The target is a C2H2-type domain-containing protein from Chlamydia, and the sequence here may be just one domain of it.

Target sequence: MGNVDDLKLYICRLKFPGEKEVIKYSLSPEKICELGEEELFSNPIEVSGSLEKIDNEQWILSLSISTQLGLRCCICDKKFLYSVNSIEISHLICHEDAKSGVFDCKDLIRQELLLESDHFQECEKESCPERGNIVQFLEDRKRIKRETPFDNL

The binder is a helical minibinder of 90 residues.

Starting sequence: GLSDAQMKVLIPFVARRFRQVARRSAGDPEVARLLEDIAEWAERDREFQEKMMPALVEIAARNSMREMRRIVRRNAPYLKRYRRRVRRRQ

The two are predicted to dock like this:
Amino acid sequence: MGNVDDLKLYICRLKFPGEKEVIKYSLSPEKICELGEEELFSNPIEVSGSLEKIDNEQWILSLSISTQLGLRCCICDKKFLYSVNSIEISHLICHEDAKSGVFDCKDLIRQELLLESDHFQECEKESCPERGNIVQFLEDRKRIKRETPFDNL
Amino acid sequence: GLSDAQMKVLIPFVARRFRQVARRSAGDPEVARLLEDIAEWAERDREFQEKMMPALVEIAARNSMREMRRIVRRNAPYLKRYRRRVRRRQ
């Protein structure tokens, strides 16, 4: 049922190399939400994929993740829902990572979603309505990137 | 640099962007504090505005949150020195 801890993968259940376990569930956002992240993680996370035993030391986890993230527009700071239409994760699990026979996916899923949320995102699909307030500045300037832009303070 | 009309538009944008990233930087409290400092100085510190606004707009408009945190982390010594200077003016 959906009440078992969906984040835990029991790698010990796969006995022989080549065995696979199919993964498919809808994760409640509070399962990966930490303090202060309730706006970001406010919608179910659809998880699908597989866990495959490669040998006695290694497993490969393949996940596809879809959700809607609660973001703030980088231009106007309005709240909006950002659709994540599948993030693909391929992760090698080594014996040392799962000594108990159990691998916890929480940080893996969470870190991928946090990386996706870090991109420069605007509230409308391609362009925030308030973009025009700064567009001339953005379009006219050619950046020469410095490693220490604050060194003249 | 920038005209008064441009500053009126750019200051709110820069301040909002740096605070937005600060809110998402709880895992590195030092960096989160520096991001908030930058936002406050962009709004209220004339010297900082005059010296830094073009760079702040570029940083805020052309980088992911992860990249902005990295820039602040790399520049922490300069920012902390400036914080001391601002505090002495008060």

The site on the target spans a cysteine-rich stretch from R72 to D77, the region from S117 to F120, a helical surface around I134 and F137, and a tail running through F150 to L153. All structures and effects on binding here are a structure prediction model's estimates, not measurements. Each variant makes a few swaps in the binder and is compared with the current lead, at first the starting design.

True or false: N75T+Y78E would outperform the current lead? Both residues sit in helix 4, against target T148 and F150. N75 also hydrogen-bonds to the backbone of F150, and Y78 reaches target D151.

Prediction: False, the two would tie. Both replacements still touch F150, but the hydrogen bond goes and E78 brings a negative charge near D151. The tail's side-chain contact may matter more here than these polar details.

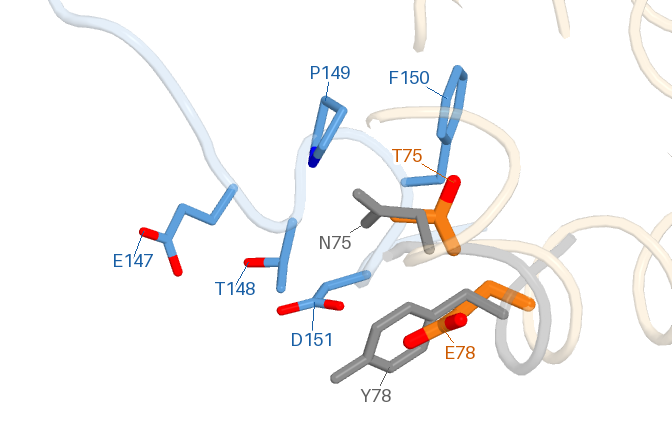
N75T+Y78E beside target T148, F150 and D151, with old side chains gray, new ones orange and target residues blue. These views use one predicted model apiece and draw its polar contacts as dashes; the text goes by what most predictions agree on, which may be fewer bonds.

Does I71G+Y78K improve binding? In helix 4, I71 only grazes target P149 and F150, while Y78 lies against T148, F150 and D151.

Prediction: No, it makes binding worse. K78 forms a salt bridge with target D151, but binder I59 loses target F150. Glycine has no side chain and favors helices poorly, which may outweigh the new charge pair.

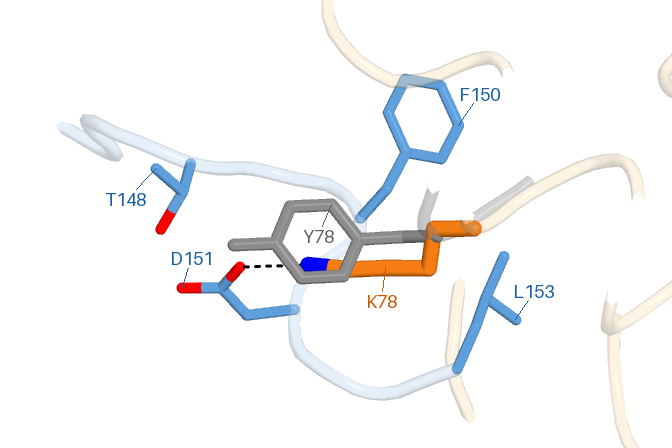
Y78K with target T148, F150, D151 and L153.

Does F13Y+R69E give better affinity than the current lead has? F13, in helix 1, rests on target I75 and I134, and R69, in helix 4, forms a salt bridge with target D118.

Prediction: No, poorer affinity. Y13 keeps both hydrophobic partners, whereas E69 has no lasting contact. Reversing the charge that faces D118 is the likelier cause.

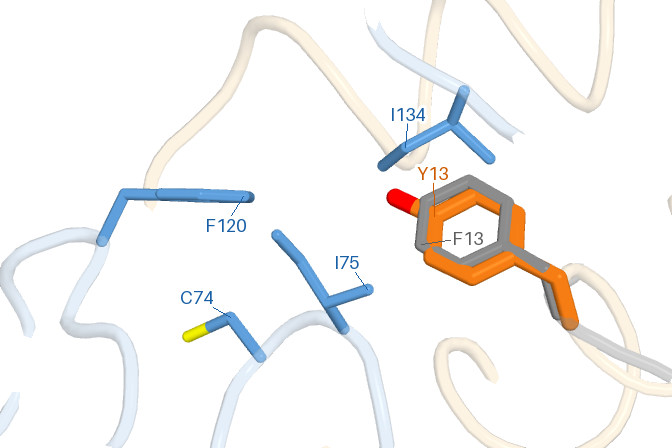
F13Y with target C74, I75, F120 and I134.

True or false: M65H+Y78H would beat the current lead? M65, in helix 4, shares a backbone hydrogen bond with target D118, and Y78 lies along target T148, F150 and D151.

Prediction: True, it would outperform it. H65 keeps the backbone bond and also leans against D118, while H78 stays on F150 and D151. A polar ring may suit the acidic D118 better than methionine does, though either swap could contribute. Both are carried forward.

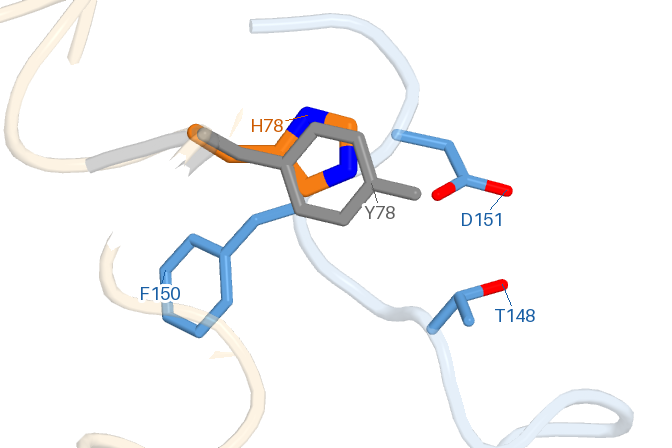
Y78H with target T148, F150 and D151.

Does L10D+R24T improve binding? In helix 1, L10 sits against target F137, and R24 hydrogen-bonds to target S117 and pairs with D118.

Prediction: No, it makes binding far worse. The model finds no reliable placement for the binder, so new contacts cannot be read. Plausibly, aspartate is a poor partner for an aromatic ring, and threonine lacks arginine's reach and charge.

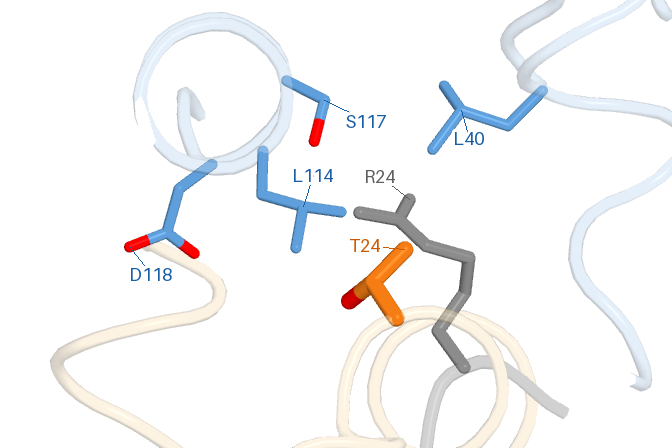
R24T with target L40, L114, S117 and D118.

Does R16H+V57F+R62D raise affinity? R16, in helix 1, hydrogen-bonds to the backbone of target I75. In helix 3, V57 touches target F137, and R62 bonds to the backbone of target L138 while lying near the like-charged R143.

Prediction: No, far poorer affinity. H16 bonds to the backbone of target C74 and I75, F57 adds L138, and D62 pairs with target R141. Binder R24 and A61 lose some contact, but the contacts do not explain so large a drop.

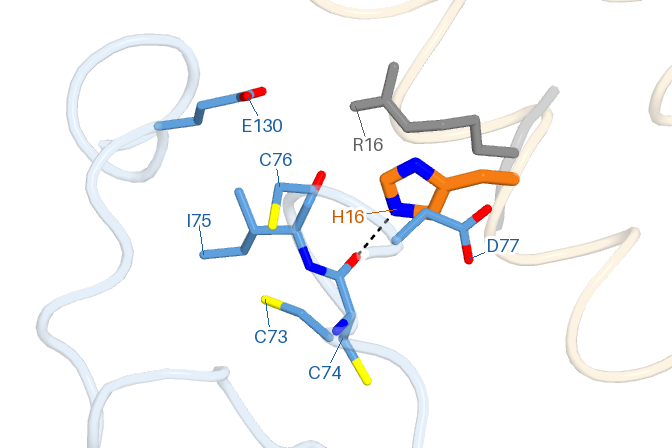
R16H with the target stretch from C73 to D77, and E130.

True or false: A26R+I71L would outperform the current lead? A26, in a loop, has no lasting contact with the target, and I71 only brushes target P149 and F150.

Prediction: True, it would bind better. R26 reaches target G36 and hydrogen-bonds to its backbone, while L71 settles against P149. Arginine's length probably extends the interface, and leucine may fit the proline better. Both swaps join the current lead.

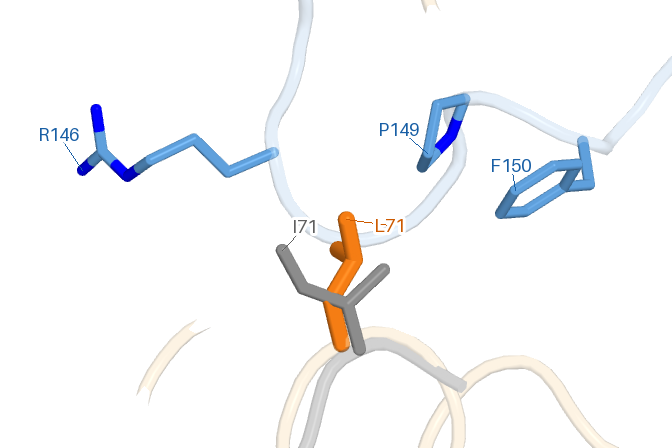
I71L with target R146, P149 and F150.

Does F13Y+R17S improve binding? F13 rests on target I75 and I134. R17, a turn further along helix 1, lies against target C74 and F120 and bonds to the backbone of C74.

Prediction: No, it makes binding far worse. Y13 keeps only I134, S17 keeps only F120, and binder R24 loses its salt bridge with target D118. Serine is probably too short to span the space that arginine fills.

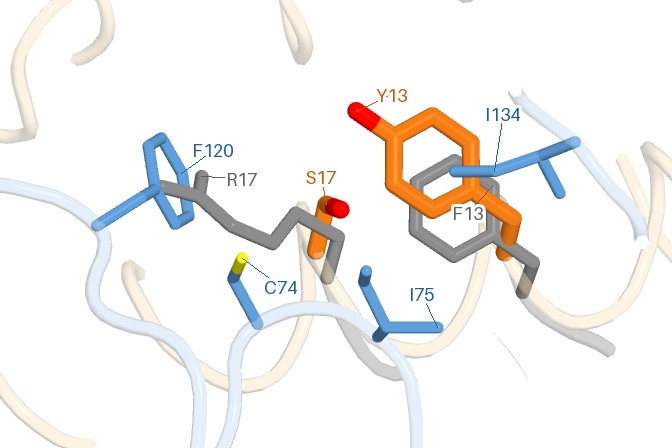
F13Y+R17S with target C74, I75, F120 and I134.

Does R17Y+N63L give better affinity than the current lead has? R17 spans target C74 and F120, with a hydrogen bond to the former, and N63, in a loop, skims F120.

Prediction: No, much poorer affinity. Y17 touches C74 but loses both the hydrogen bond and F120, while L63 meets target R146. Together with the serine result, this suggests that position 17 needs arginine's flexible, charged reach, although neither variant changes it alone.

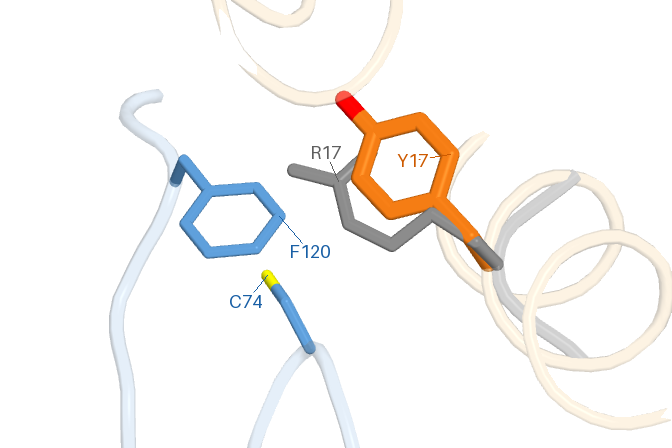
R17Y with target C74 and F120.

True or false: R62G+H78Y would beat the current lead? R62 now rests against target L138, and H78 touches target F150 and hydrogen-bonds to D151.

Prediction: False, the two would tie. G62 makes only glancing contact, and Y78 lies along target T148, F150 and D151. The arginine at 62 seems dispensable, unless the tyrosine offsets its loss.

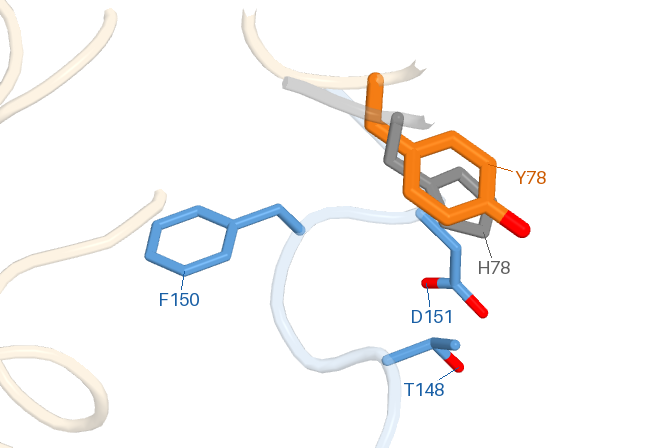
H78Y with target T148, F150 and D151.

Does Q20E+N75I improve binding? Q20, in helix 1, hydrogen-bonds to target D77 and the backbone of C73, while N75 touches target F150.

Prediction: No, it makes binding far worse. The new isoleucine keeps F150 and adds target E147, but E20 holds no steady contact, and binder R23 loses its salt bridge with D77. Glutamate cannot donate hydrogen bonds as glutamine does and would repel D77, making it the stronger suspect.

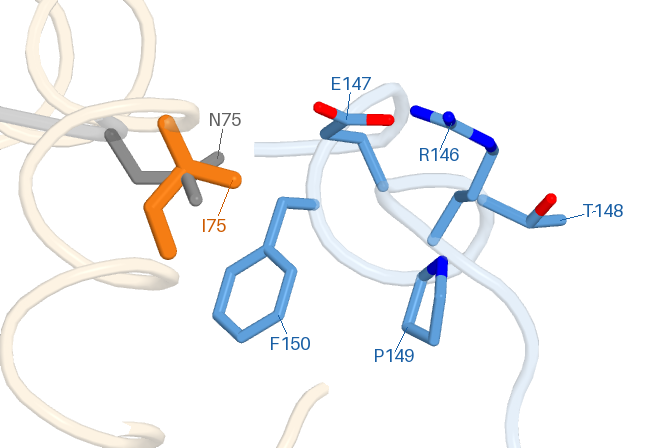
N75I with the target tail from R146 to F150.

Does L10R+F13L+R24D raise affinity? L10 lies against target F137, F13 against target I75 and I134, and R24 engages target S117 and D118.

Prediction: No, far poorer affinity. The model cannot settle on a bound arrangement. Likely reasons include a charge on the hydrophobic face, a smaller side chain at 13 and an acid facing D118, but their shares cannot be separated.

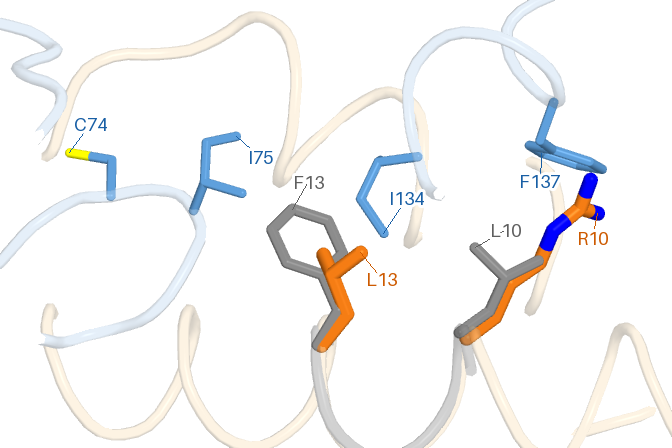
F13L and L10R, overlaid on the current lead's pose, with target C74, I75, I134 and F137.

True or false: F48Y+L56Q+L71E would outperform the current lead? In helix 3, F48 meets target L153 and L56 meets target F150, while L71 in helix 4 rests on target P149.

Prediction: False, it would underperform by a wide margin. Y48 and Q56 keep their partners, but E71 only skims P149 and F150. All three swaps add polarity, which probably makes a poorer seat for the tail's nonpolar side chains.

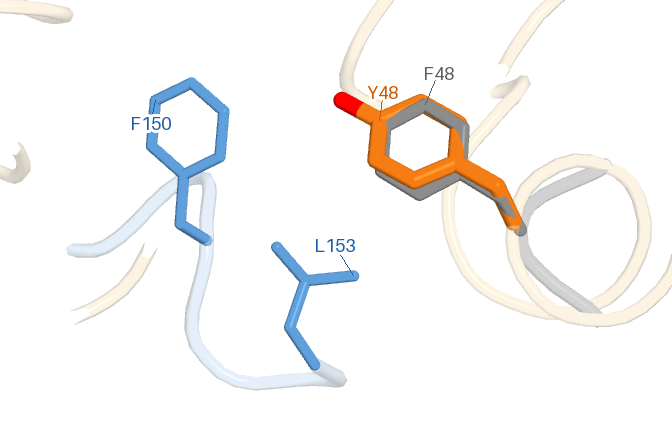
F48Y with target F150 and L153.

Does L2F+Q6E+A61L improve binding? L2, in the opening loop, touches target F137, which Q6 in helix 1 only grazes. A61, in helix 3, sits loosely near target F120, R131, I134 and L138.

Prediction: Yes. L61 nestles against target I134 and V135, F2 moves onto target R141, and E6 meets F137. Leucine plausibly fills space that alanine leaves empty, and an aromatic ring can stack with arginine, but no swap is tested alone. All three are carried forward.

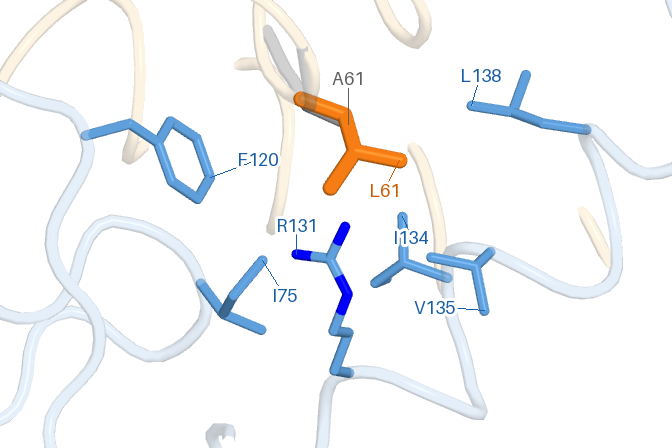
A61L with target I75, F120, R131, I134, V135 and L138.

Does L56I+L79H give better affinity than the current lead has? L56 in helix 3 and L79 in helix 4 both press against target F150.

Prediction: No, poorer affinity. H79 still touches F150, but I56 loses it, and binder L71 comes away from target P149. The hollow around F150 may depend on leucine's shape as well as its nonpolar character.

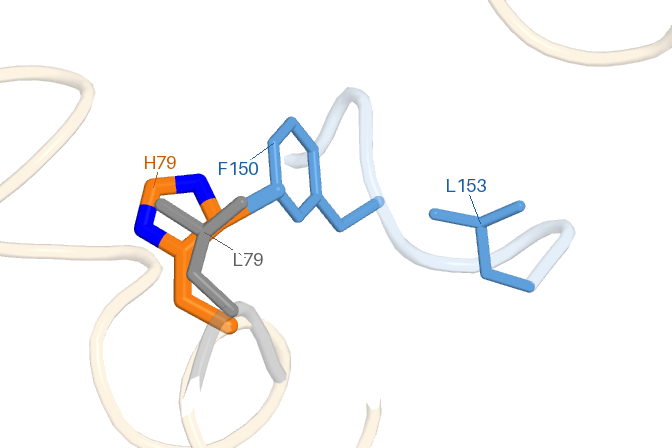
L79H with target F150 and L153.

True or false: E6R+L79R would beat the current lead? E6 lies against target F137, and L79 against target F150.

Prediction: False, it would fall far behind. R6 merely brushes target N133, Q136 and F137, R79 has no stable contact, and binder V9 loses F137. The arginines appear to loosen the fit around both of these target rings.

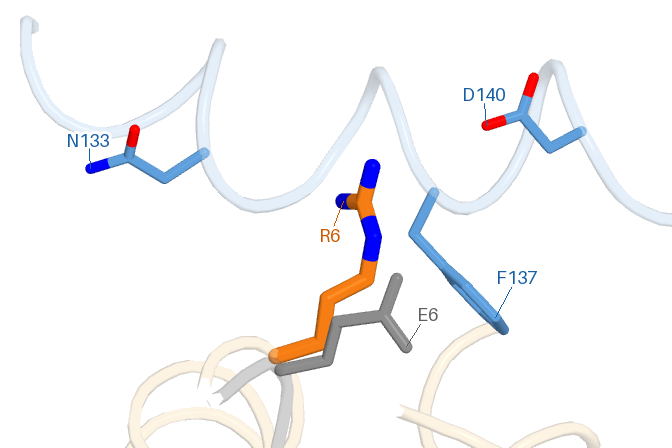
E6R with target N133, F137 and D140.

Does V9I+H78Y improve binding? V9, in helix 1, touches target F137, and H78 touches target F150 and D151.

Prediction: No, it is roughly neutral. I9 keeps F137, Y78 adds target T148, and binder N75 regains its hydrogen bond to the backbone of F150. Either ring seems to serve at 78, which hints that M65H drove the earlier gain.

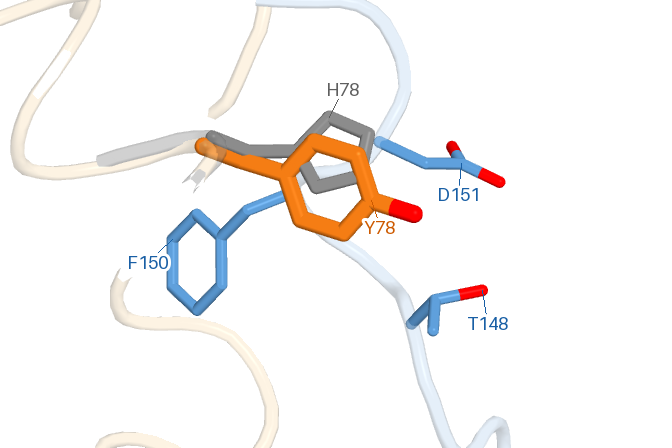
H78Y with target T148, F150 and D151.

Does F13Y+L71Y raise affinity? F13 rests on target I75 and I134, and L71 on target E147 and P149.

Prediction: No, about equal affinity. Y13 keeps both partners and adds a hydrogen bond to the backbone of target C74, while Y71 makes only light contact with the tail. Tyrosine looks tolerable at 13, so the earlier losses with F13Y probably owe more to R69E and R17S.

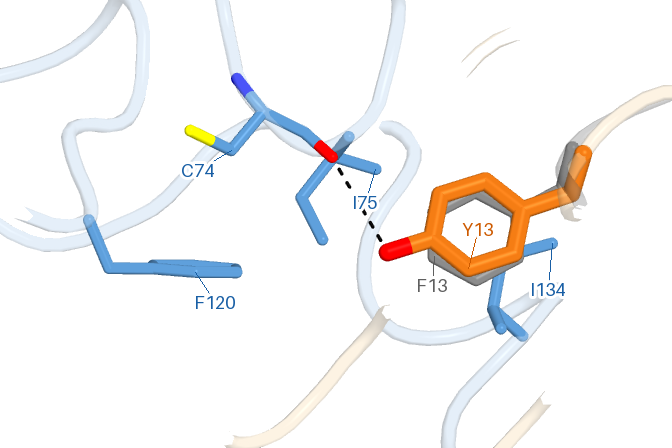
F13Y with target C74, I75, F120 and I134.

The best design overall carries L2F+Q6E+A26R+A61L+M65H+I71L+Y78H. It is predicted to bind far better than the starting design, and its interface is modelled with confidence.

Final sequence: GFSDAEMKVLIPFVARRFRQVARRSRGDPEVARLLEDIAEWAERDREFQEKMMPALVEIALRNSHREMRRLVRRNAPHLKRYRRRVRRRQ

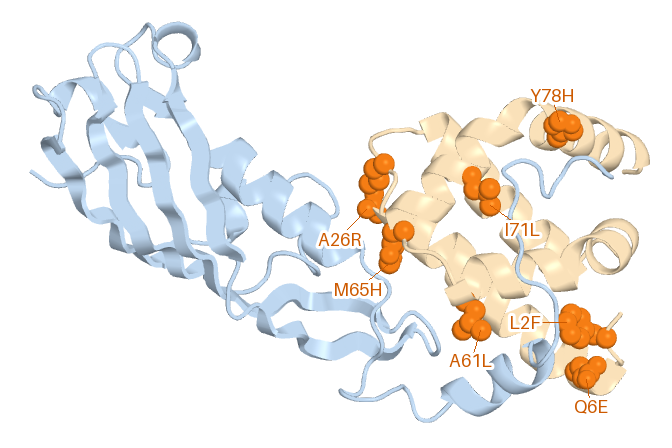
The final complex, with the target pale blue, the binder pale orange and side chains that differ from the start as orange spheres.

What does this target want from a binder? Since every variant combines swaps, each preference is an inference. The predictions favor two nonpolar surfaces. Against target I75, I134, V135 and F137, these take the form of binder L10, an aromatic ring at 13 and leucine at 61. Around target P149, F150 and L153, they are binder F48, M52 and leucines at 56, 71 and 79.

Between these surfaces, the predictions favor specific polar partners: binder R17 at target C74 and F120, a neutral hydrogen-bond donor such as Q20 at target C73 and D77, and binder R24, H65 and R69 around target D118. Binder R26 adds reach to target G36, while positions 9, 62 and 78 appear more forgiving.

The predictions argue against acids facing target D77 or D118, charges at binder positions 10 or 79, replacing R17, and making the seat for the tail more polar. A new salt bridge alone is no assurance of better predicted binding.